# Fitting a minibinder to a charged site

How does a small protein grip a surface where acidic loops lie alongside lysines, an arginine and aromatic rings? Charged groups are comfortable in water, so a binder must offer them suitable partners in exchange for the water it displaces. The target here is an insect bis(5'-nucleosyl)-tetraphosphatase (asymmetrical), and the binder has 73 residues and three helices.

Target: MVAKTAAGLVIFRRCTNMVQYLLLQTSYGEHHWTPPKGHVDPGETDEMVTALRETEEESGLVESDLKIYKDSKRILNYSVRGSPKTVIYWLAELINSNARVKLSEEHQDYKWLELEEACTFGNYSDMQEMLKYFDNFIKTKLPSNL

Starting binder: QNPYVTPRFRAFLQRAYRRALREAGGSPDPVAAAVRAVRERVENLADDVQSERVVAELRRGVAEALEEIVREQ

Modelled complex:
């Protein structure tokens, strides 16, 4: 069965003078690392709804914990085992300092990683290109670090 | 055993099966319906698995785990 479209959030936080990205590790397969994401459900016509639902399900983080940067949209188109995949991402900032990641059993670990390490843990080049794009977006389009 | 189906992922399969079984109450074969539902969910999770070999081993491990889970219920 071929997945059609997925959506997710690239979530960052500011820690001291650093930007860190949330990656989750699957408990199955190759145990790969991605931001929270998942498939668009039947009847979901707004992929942001998908992204928020999957983020809460996989990480416990809810919309009120986040500031979503709607200008940030990035669409990844890649192939897995000969099948085309589409994943839509938005950038989101963790703004609730009391929020904590709470994993579902689909994931076995999570990490907050600076760009270089996040690119190392990300499985493939299009993920790395996206993280670099968002890092530049933070540096050039958003207010400076605190 | 199967490195692609960890104990934590087996726990996921068990919970997913129990939920699917409850939702299959109107089916003529609720066990078969529940197993199909869990396998479909795993296929959706596996769509980012890069290696054909890993997918094949994951599918085998899931099938084996579900057989054990069904017998234990």
């Amino acid at each position: 069965m071929v997945a059609k479209t997925a959506a997710g959030l690239v979530i960052f936080r500011r820690c001291t003078n650093m930007v860190q990205y949330l990656l989750l590790q699957t408990s199955y397969g190759e145990h790969h690392w991605t931001p929270p994401k998942g498939h668009v459900d039947p009847g979901e016509t707004d992929e942001m709804v998908t992204a928020l639902r999957e983020t809460e399900e996989e990480s416990g983080l809810v919309e009120s914990d986040l500031k979503i940067y709607k200008d940030s949209k990035r669409i990844l188109n890649y192939s897995v085992r000969g099948s085309p995949k589409t994943v839509i991402y938005w950038l989101a900032e963790l703004i609730n300092s009391n929020a904590r990641v709470k994993l579902s059993e689909e994931h076995q670990d999570y990490k907050w990683l600076e760009l270089e390490e996040a690119c190392t843990f990300g499985n493939y080049s299009d993920m790395q290109e996206m993280l670099k794009y968002f890092d530049n977006f933070i540096k050039t389009k958003l207010p400076s670090n605190l | 055993q199967n490195p692609y189906v960890t104990p934590r992922f087996r726990a996921f399969l068990q919970r997913a099966y129990r939920r699917a079984l409850r939702e299959a109450g109107g089916s003529p074969d609720p066990v078969a319906a529940a197993v199909r539902a869990v396998r479909e969910r795993v296929e959706n999770l596996a769509d980012d698995v890069q290696s054909e070999r890993v997918v094949a081993e994951l599918r085998r491990g899931v099938a084996e785990a579900l057989e054990e889970i069904v017998r234990e219920q």

All structures and binding changes here come from a model's predictions, not from measurements. Each design mutates the reference, the best binder so far, and its mutations are kept only if it does better. Mutated residues belong to the binder, and their contact partners to the target.

## Helix 2 and the loops

Glutamate 40 has no steady partner, while glutamine 50 touches Tyr124 and bonds through its backbone to Glu30. Would glutamate 40 to lysine with glutamine 50 to arginine be preferred over the reference? No, neither is predicted to bind better. Arg50 gains Tyr78 packing and a salt bridge to Asp126, perhaps offset by the loop's lost Glu30 contacts.

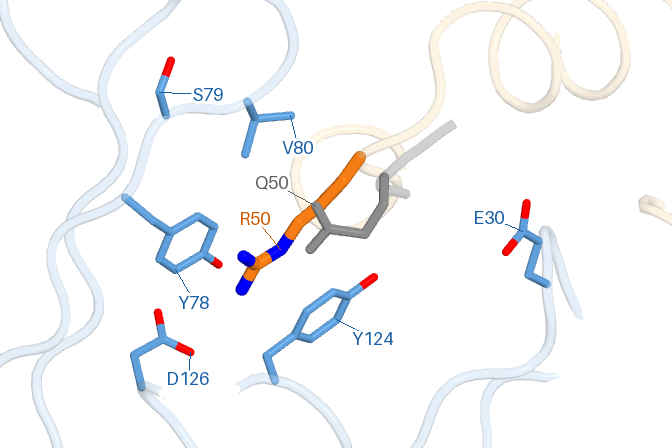
Glutamine 50 to arginine near Glu30, Tyr124 and Asp126, with the old side chain gray, the new orange and target residues blue. Here and below, any dashes link polar atoms that lie close in one sampled model; the text goes by what most predictions agree on, which may be fewer bonds.

Aspartate 47 hydrogen-bonds to His39 and forms a salt bridge with Lys85. Is aspartate 47 to asparagine an improvement or a regression? Neither; predicted binding is on par. Asn47 rests against His39 and bonds to Lys85 through its backbone, suggesting the charge is dispensable here.

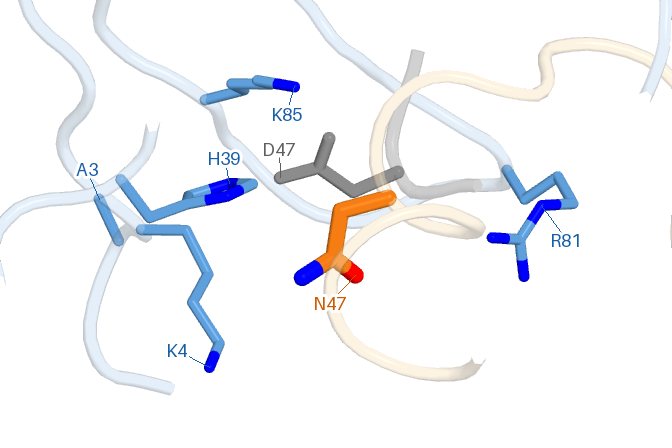
Aspartate 47 to asparagine, with His39 and Lys85.

Alanine 46 makes a backbone hydrogen bond to Arg81. Is alanine 46 to leucine a gain-of-affinity mutation? Yes, predicted affinity improves, and this becomes the reference. Leu46 keeps that bond, while the binder's Asp47, Asp48 and Gln50 gain packing and a few other contacts disappear. Leucine may act indirectly, settling the end of helix 2.

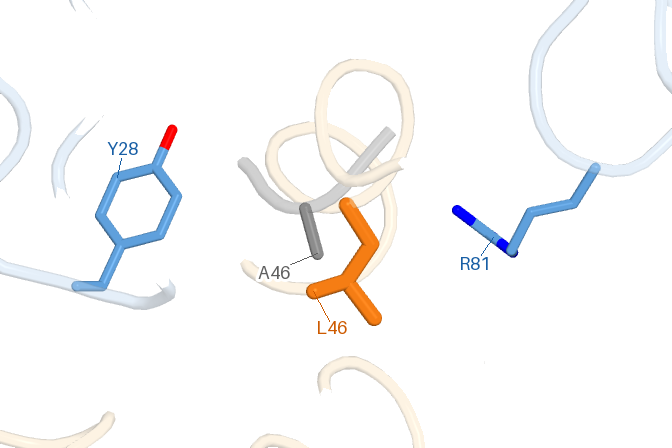
Alanine 46 to leucine, with Tyr28 and Arg81.

Tyrosine 4 pairs backbones with Gly29, and asparagine 44 bonds to Lys4 and touches His39. Would tyrosine 4 to phenylalanine with asparagine 44 to glycine tighten or loosen the grip? Loosen it, the model predicts. Phe4 preserves its contacts, whereas Gly44 loses Lys4 and only grazes His39. Glycine, which also destabilizes helices, is the likelier cause, though it is not tested alone.

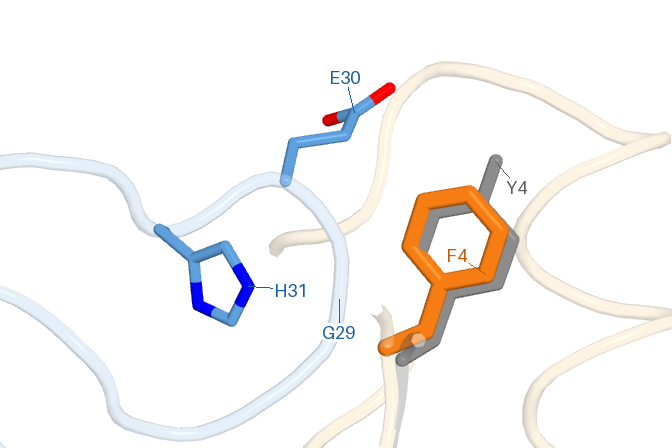
Tyrosine 4 to phenylalanine, with Gly29, Glu30 and His31.

Valine 49, in the loop after helix 2, bonds through its backbone to Arg81. With valine 49 to serine, does binding drop? Yes, predicted binding drops. Ser49 loses that bond, and the binder's Asp48 lets go of His32 and Lys85. A branched, nonpolar side chain may keep this loop in shape.

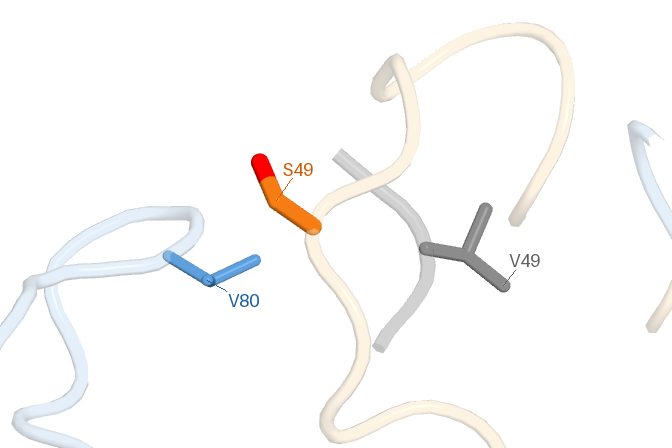
Valine 49 to serine near Val80, with the old binder laid onto the new pose.

## Around the target's Glu105, Glu106 and Arg81

Leucine 45 lies against Tyr28 and Glu106, and glutamate 52 pairs with Arg81. Would leucine 45 to glutamine with glutamate 52 to glutamine be preferred? No, the reference is predicted to bind far better. Gln45 trades Glu106 packing for a hydrogen bond, and Gln52 touches Arg81 without a salt bridge. These modest changes do not readily explain so large a loss.

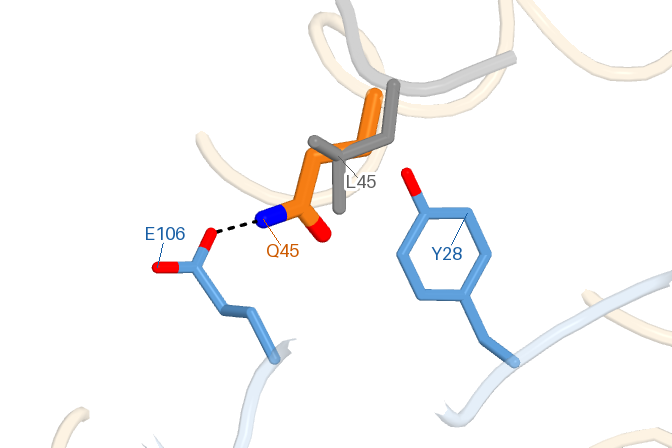
Leucine 45 to glutamine, with Tyr28 and Glu106.

Arginine 8 bonds to the backbones of Ser104 and His107, leucine 46 bonds to Arg81, and aspartate 48 pairs with Lys37 and Lys85. Are arginine 8 to glutamine, leucine 46 to isoleucine and aspartate 48 to glutamate together an improvement or a regression? A large predicted regression. Ile46 keeps its bond, but Gln8 hardly reaches the target and Glu48 loses both salt bridges. Either loss could matter.

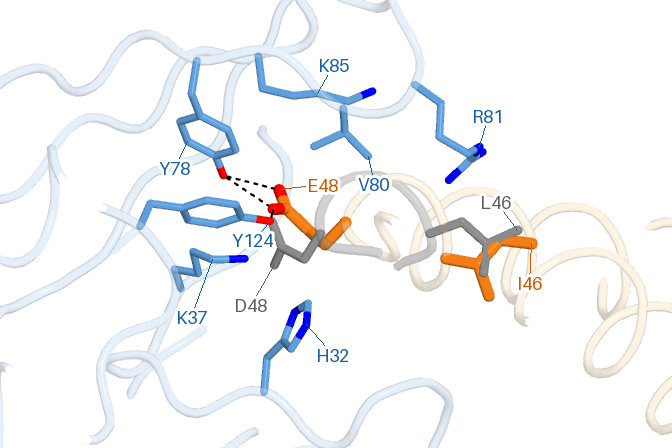
Aspartate 48 to glutamate and leucine 46 to isoleucine, with Lys37, Tyr78, Arg81 and Lys85.

Arginine 15 forms a salt bridge with Glu105, while glutamate 43 merely brushes Lys4. Does arginine 15 to glutamate with glutamate 43 to aspartate gain affinity? No, it reduces computed affinity. Neither new residue holds a partner. Replacing attraction to Glu105 with a like charge is the plausible cost.

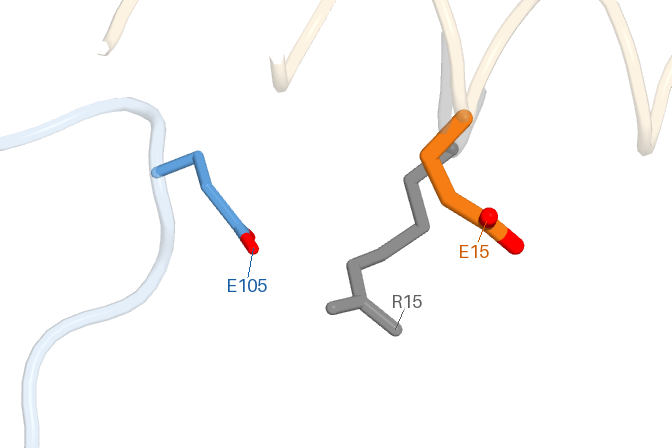
Arginine 15 to glutamate, with Glu105.

Arginine 8 holds Ser104 and His107, phenylalanine 9 covers Ser27 and Tyr28, and glutamate 52 pairs with Arg81. Would arginine 8 to histidine, phenylalanine 9 to histidine and glutamate 52 to leucine tighten or loosen the grip? Loosen it greatly, in the model. His8 bonds to the Glu105 backbone instead, His9 loses Tyr28, and Leu52 cannot form a salt bridge. The binder's Tyr4 and Thr6 also lose their contacts, suggesting widespread disruption.

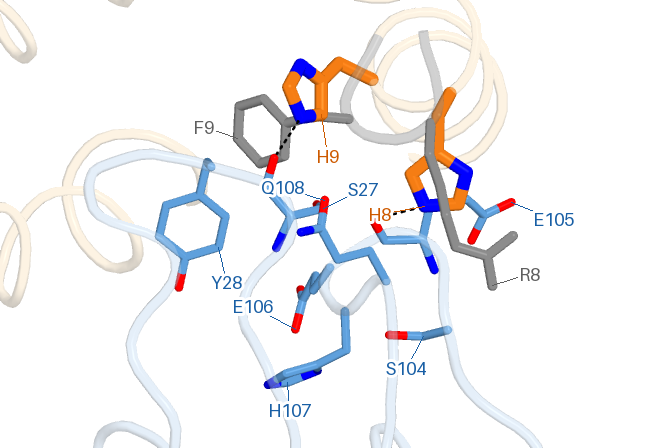
Arginine 8 and phenylalanine 9 to histidine, with Ser27, Tyr28 and Ser104 through Gln108.

Phenylalanine 12 rests on Glu105 and Glu106, while valine 49 and glutamate 52 engage Arg81. With phenylalanine 12 to leucine, valine 49 to isoleucine and glutamate 52 to histidine, does binding drop? No, it is predicted to hold steady. All three keep their partners, though His52 lacks the salt bridge. Similar packing apparently suffices.

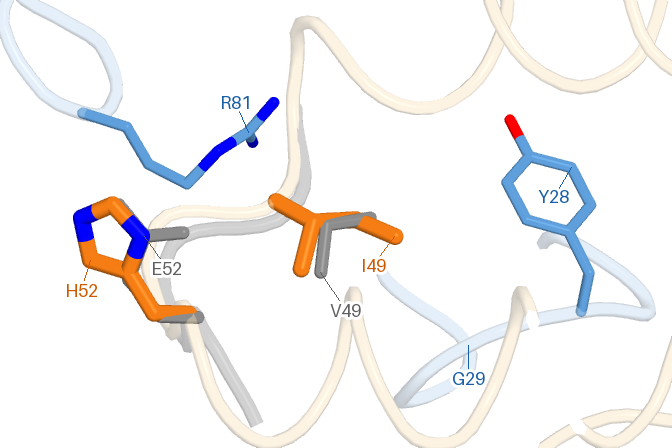
Valine 49 to isoleucine and glutamate 52 to histidine, with Tyr28, Gly29 and Arg81.

Glutamine 50 touches Val80 and Tyr124, glutamate 52 pairs with Arg81, and valine 54 meets Gly29 and Glu30. Would glutamine 50 to serine, glutamate 52 to arginine and valine 54 to phenylalanine be preferred? No, the reference is expected to bind better. Ser50 bonds to Glu30 and Phe54 reaches Tyr28, but Arg52 puts a like charge beside Arg81, and the binder's Tyr4 and Thr6 lose their contacts. Repulsion, crowding or both may be responsible.

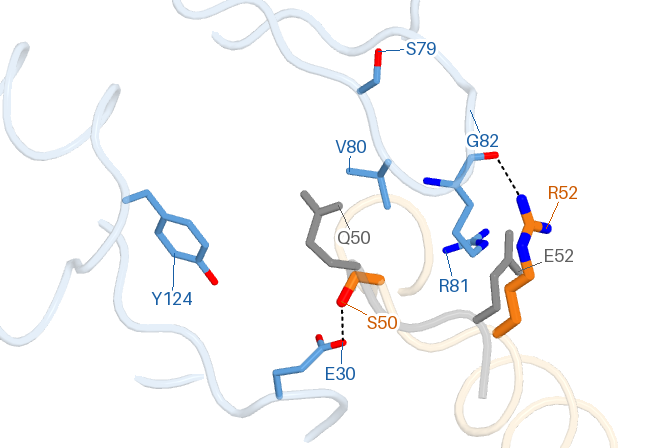
Glutamine 50 to serine and glutamate 52 to arginine, with Glu30, Val80 and Arg81.

Alanine 11 scarcely reaches Glu105, and serine 51 only skims Glu30 and Arg81. Is alanine 11 to leucine with serine 51 to asparagine an improvement or a regression? A predicted improvement, and both join the reference. Leu11 and the binder's Arg15 now pack against Glu105, while Asn51 stays peripheral. Fuller coverage of Glu105 may help, although the two mutations are not separated.

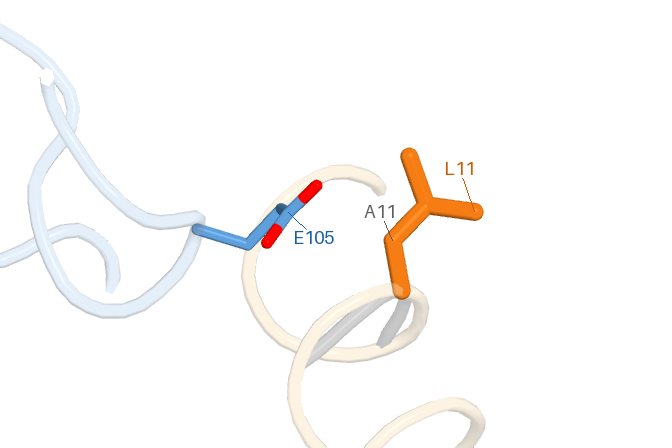
Alanine 11 to leucine, with Glu105.

## The contact faces of helices 1 and 2

Leucine 45 still lies against Tyr28 and Glu106. Is leucine 45 to lysine a gain-of-affinity mutation? No, predicted affinity is unchanged. Lys45 preserves the packing and adds a salt bridge to Glu106. Bridges to the target's Lys4 and Arg81 disappear, possibly cancelling the benefit.

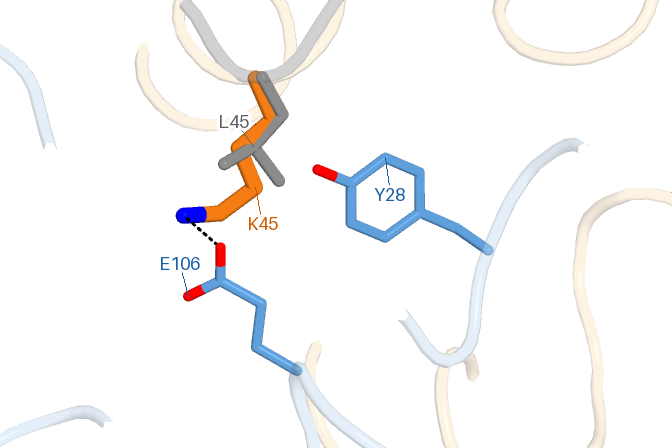
Leucine 45 to lysine, with Tyr28 and Glu106.

Glutamine 14 has no steady partner, unlike leucine 45 on Tyr28 and Glu106. Would glutamine 14 to arginine with leucine 45 to lysine tighten or loosen the grip? Likely neither, by the prediction. Lys45 again pairs with Glu106 while a bridge to Arg81 lapses, and Arg14 finds no partner, so it seems to add nothing.

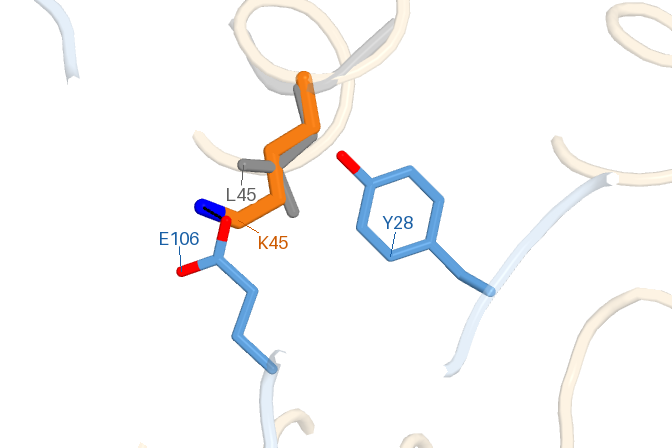
Leucine 45 to lysine in this double mutant, with Tyr28 and Glu106.

Arginine 8 nestles against Ser27, Glu105 and Gln108 while bonding to Ser104 and His107. With arginine 8 to histidine alone, does binding drop? Yes, predicted binding drops sharply. His8 retains the packing and the His107 bond but loses Ser104, and the binder's Tyr4 loses its bond to Gly29. Histidine, shorter and mostly neutral, probably cannot span both backbone sites as arginine does.

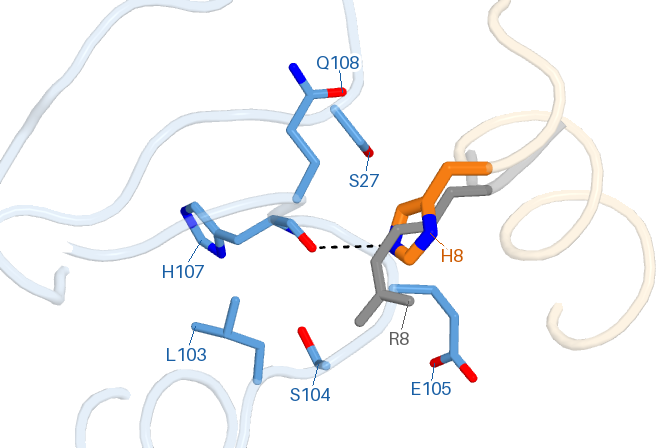
Arginine 8 to histidine, with Ser27, Ser104, Glu105 and His107.

Phenylalanine 12 covers Glu105 and Glu106, asparagine 44 engages Lys4 and His39, and leucine 45 meets Tyr28 and Glu106. Would phenylalanine 12 to lysine, asparagine 44 to serine and leucine 45 to lysine be preferred? No, the reference is predicted to bind far better. The model cannot place this binder reliably, so contacts offer no explanation. Since Lys45 is tolerated alone, suspicion falls on the other mutations or the combination.

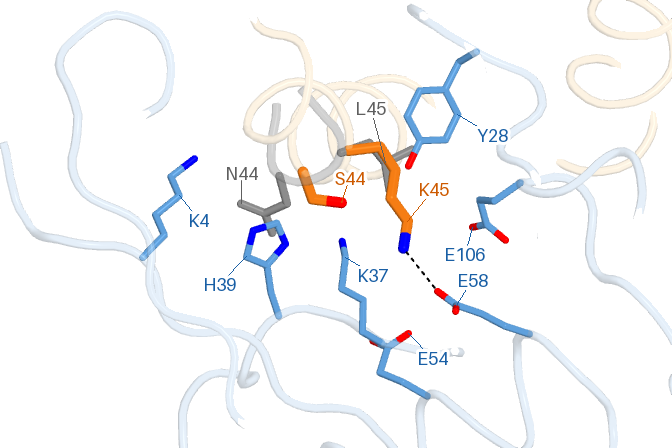
Leucine 45 to lysine and asparagine 44 to serine, with Lys4, Tyr28, His39 and Glu106.

Glutamate 43 grazes Lys4, while aspartate 48 touches His32, pairs with Lys37 and bonds to Tyr78. Is glutamate 43 to arginine with aspartate 48 to glycine an improvement or a regression? A regression in modelled binding. Arg43 has no steady partner and Gly48 makes only faint contact, so losing the aspartate's network is the likelier cause.

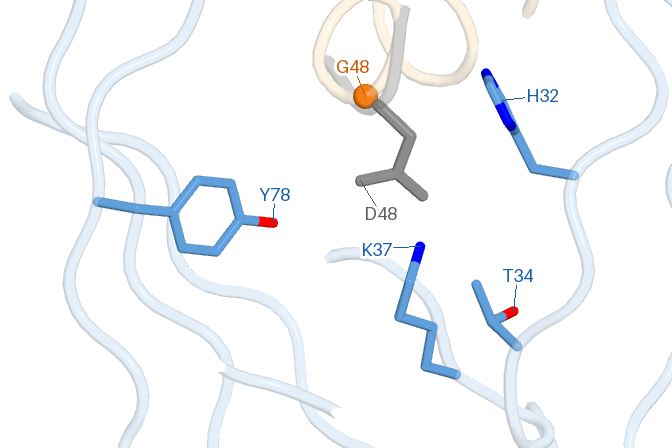
Aspartate 48 to glycine, with His32, Lys37 and Tyr78.

Leucine 45 meets Tyr28 and Glu106, glutamine 50 now engages Ser79 and Val80, and glutamate 72 has no steady partner. Do leucine 45 to lysine, glutamine 50 to proline and glutamate 72 to glutamine gain affinity? Yes, predicted affinity improves, and all three are kept. Lys45 pairs with Glu106, Pro50 only brushes Tyr124, and Gln72 stays free, while the binder's Asp47 gains Val80 packing and a bridge to Arg81. Lys45 alone brings no gain, so proline may help by stiffening the loop, but this is not isolated.

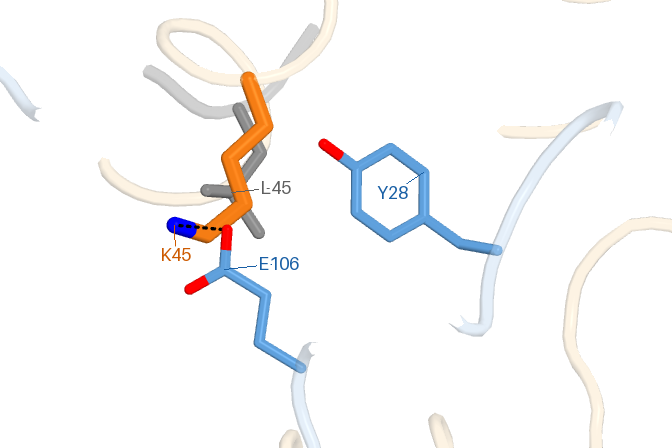
Leucine 45 to lysine in this triple mutant, with Tyr28 and Glu106.

## The whole interface

That last design is the best overall, predicted to bind far better than the start and with a confidently modelled interface.

Final binder: QNPYVTPRFRLFLQRAYRRALREAGGSPDPVAAAVRAVRERVENKLDDVPNERVVAELRRGVAEALEEIVRQQ

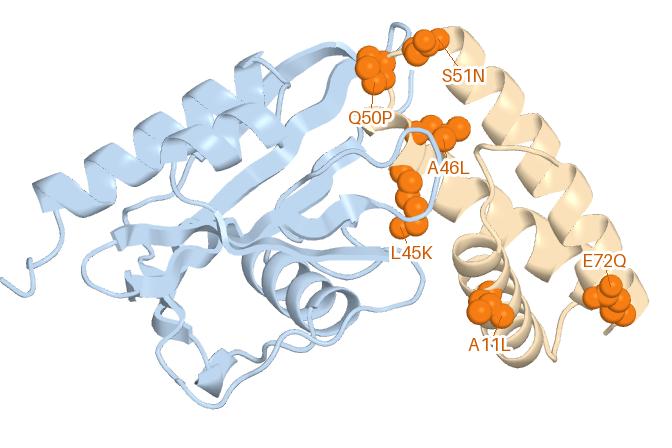
The final complex, with the target pale blue, the binder pale orange and side chains that differ from the start as orange spheres.

On the binder's helix 1, the predictions most clearly favor arginine at position 8, bonding to the target's Ser104 and His107 backbones. Combined mutations also suggest keeping phenylalanine at 9, nonpolar bulk at 11 and 12, and a positive charge at 15 facing the target's Glu105.

Along helix 2 and the following loop, they favor leucine at 46 and a branched, nonpolar residue at 49. Less directly, they support asparagine at 44 and the short aspartate at 48 facing the target's Lys37. Position 45 accepts leucine or lysine, both able to pack against the target's Tyr28 and Glu106, and the best design combines that lysine with proline at 50. Position 47 tolerates a neutral amide.

The predictions disfavor shortening the binder's Arg8 and placing serine at 49. Designs with glycine at 44 or 48, or with new like charges facing the target's Glu105 or Arg81, also fare worse. An added salt bridge is no guarantee of better predicted binding, since contacts elsewhere can be lost as it forms.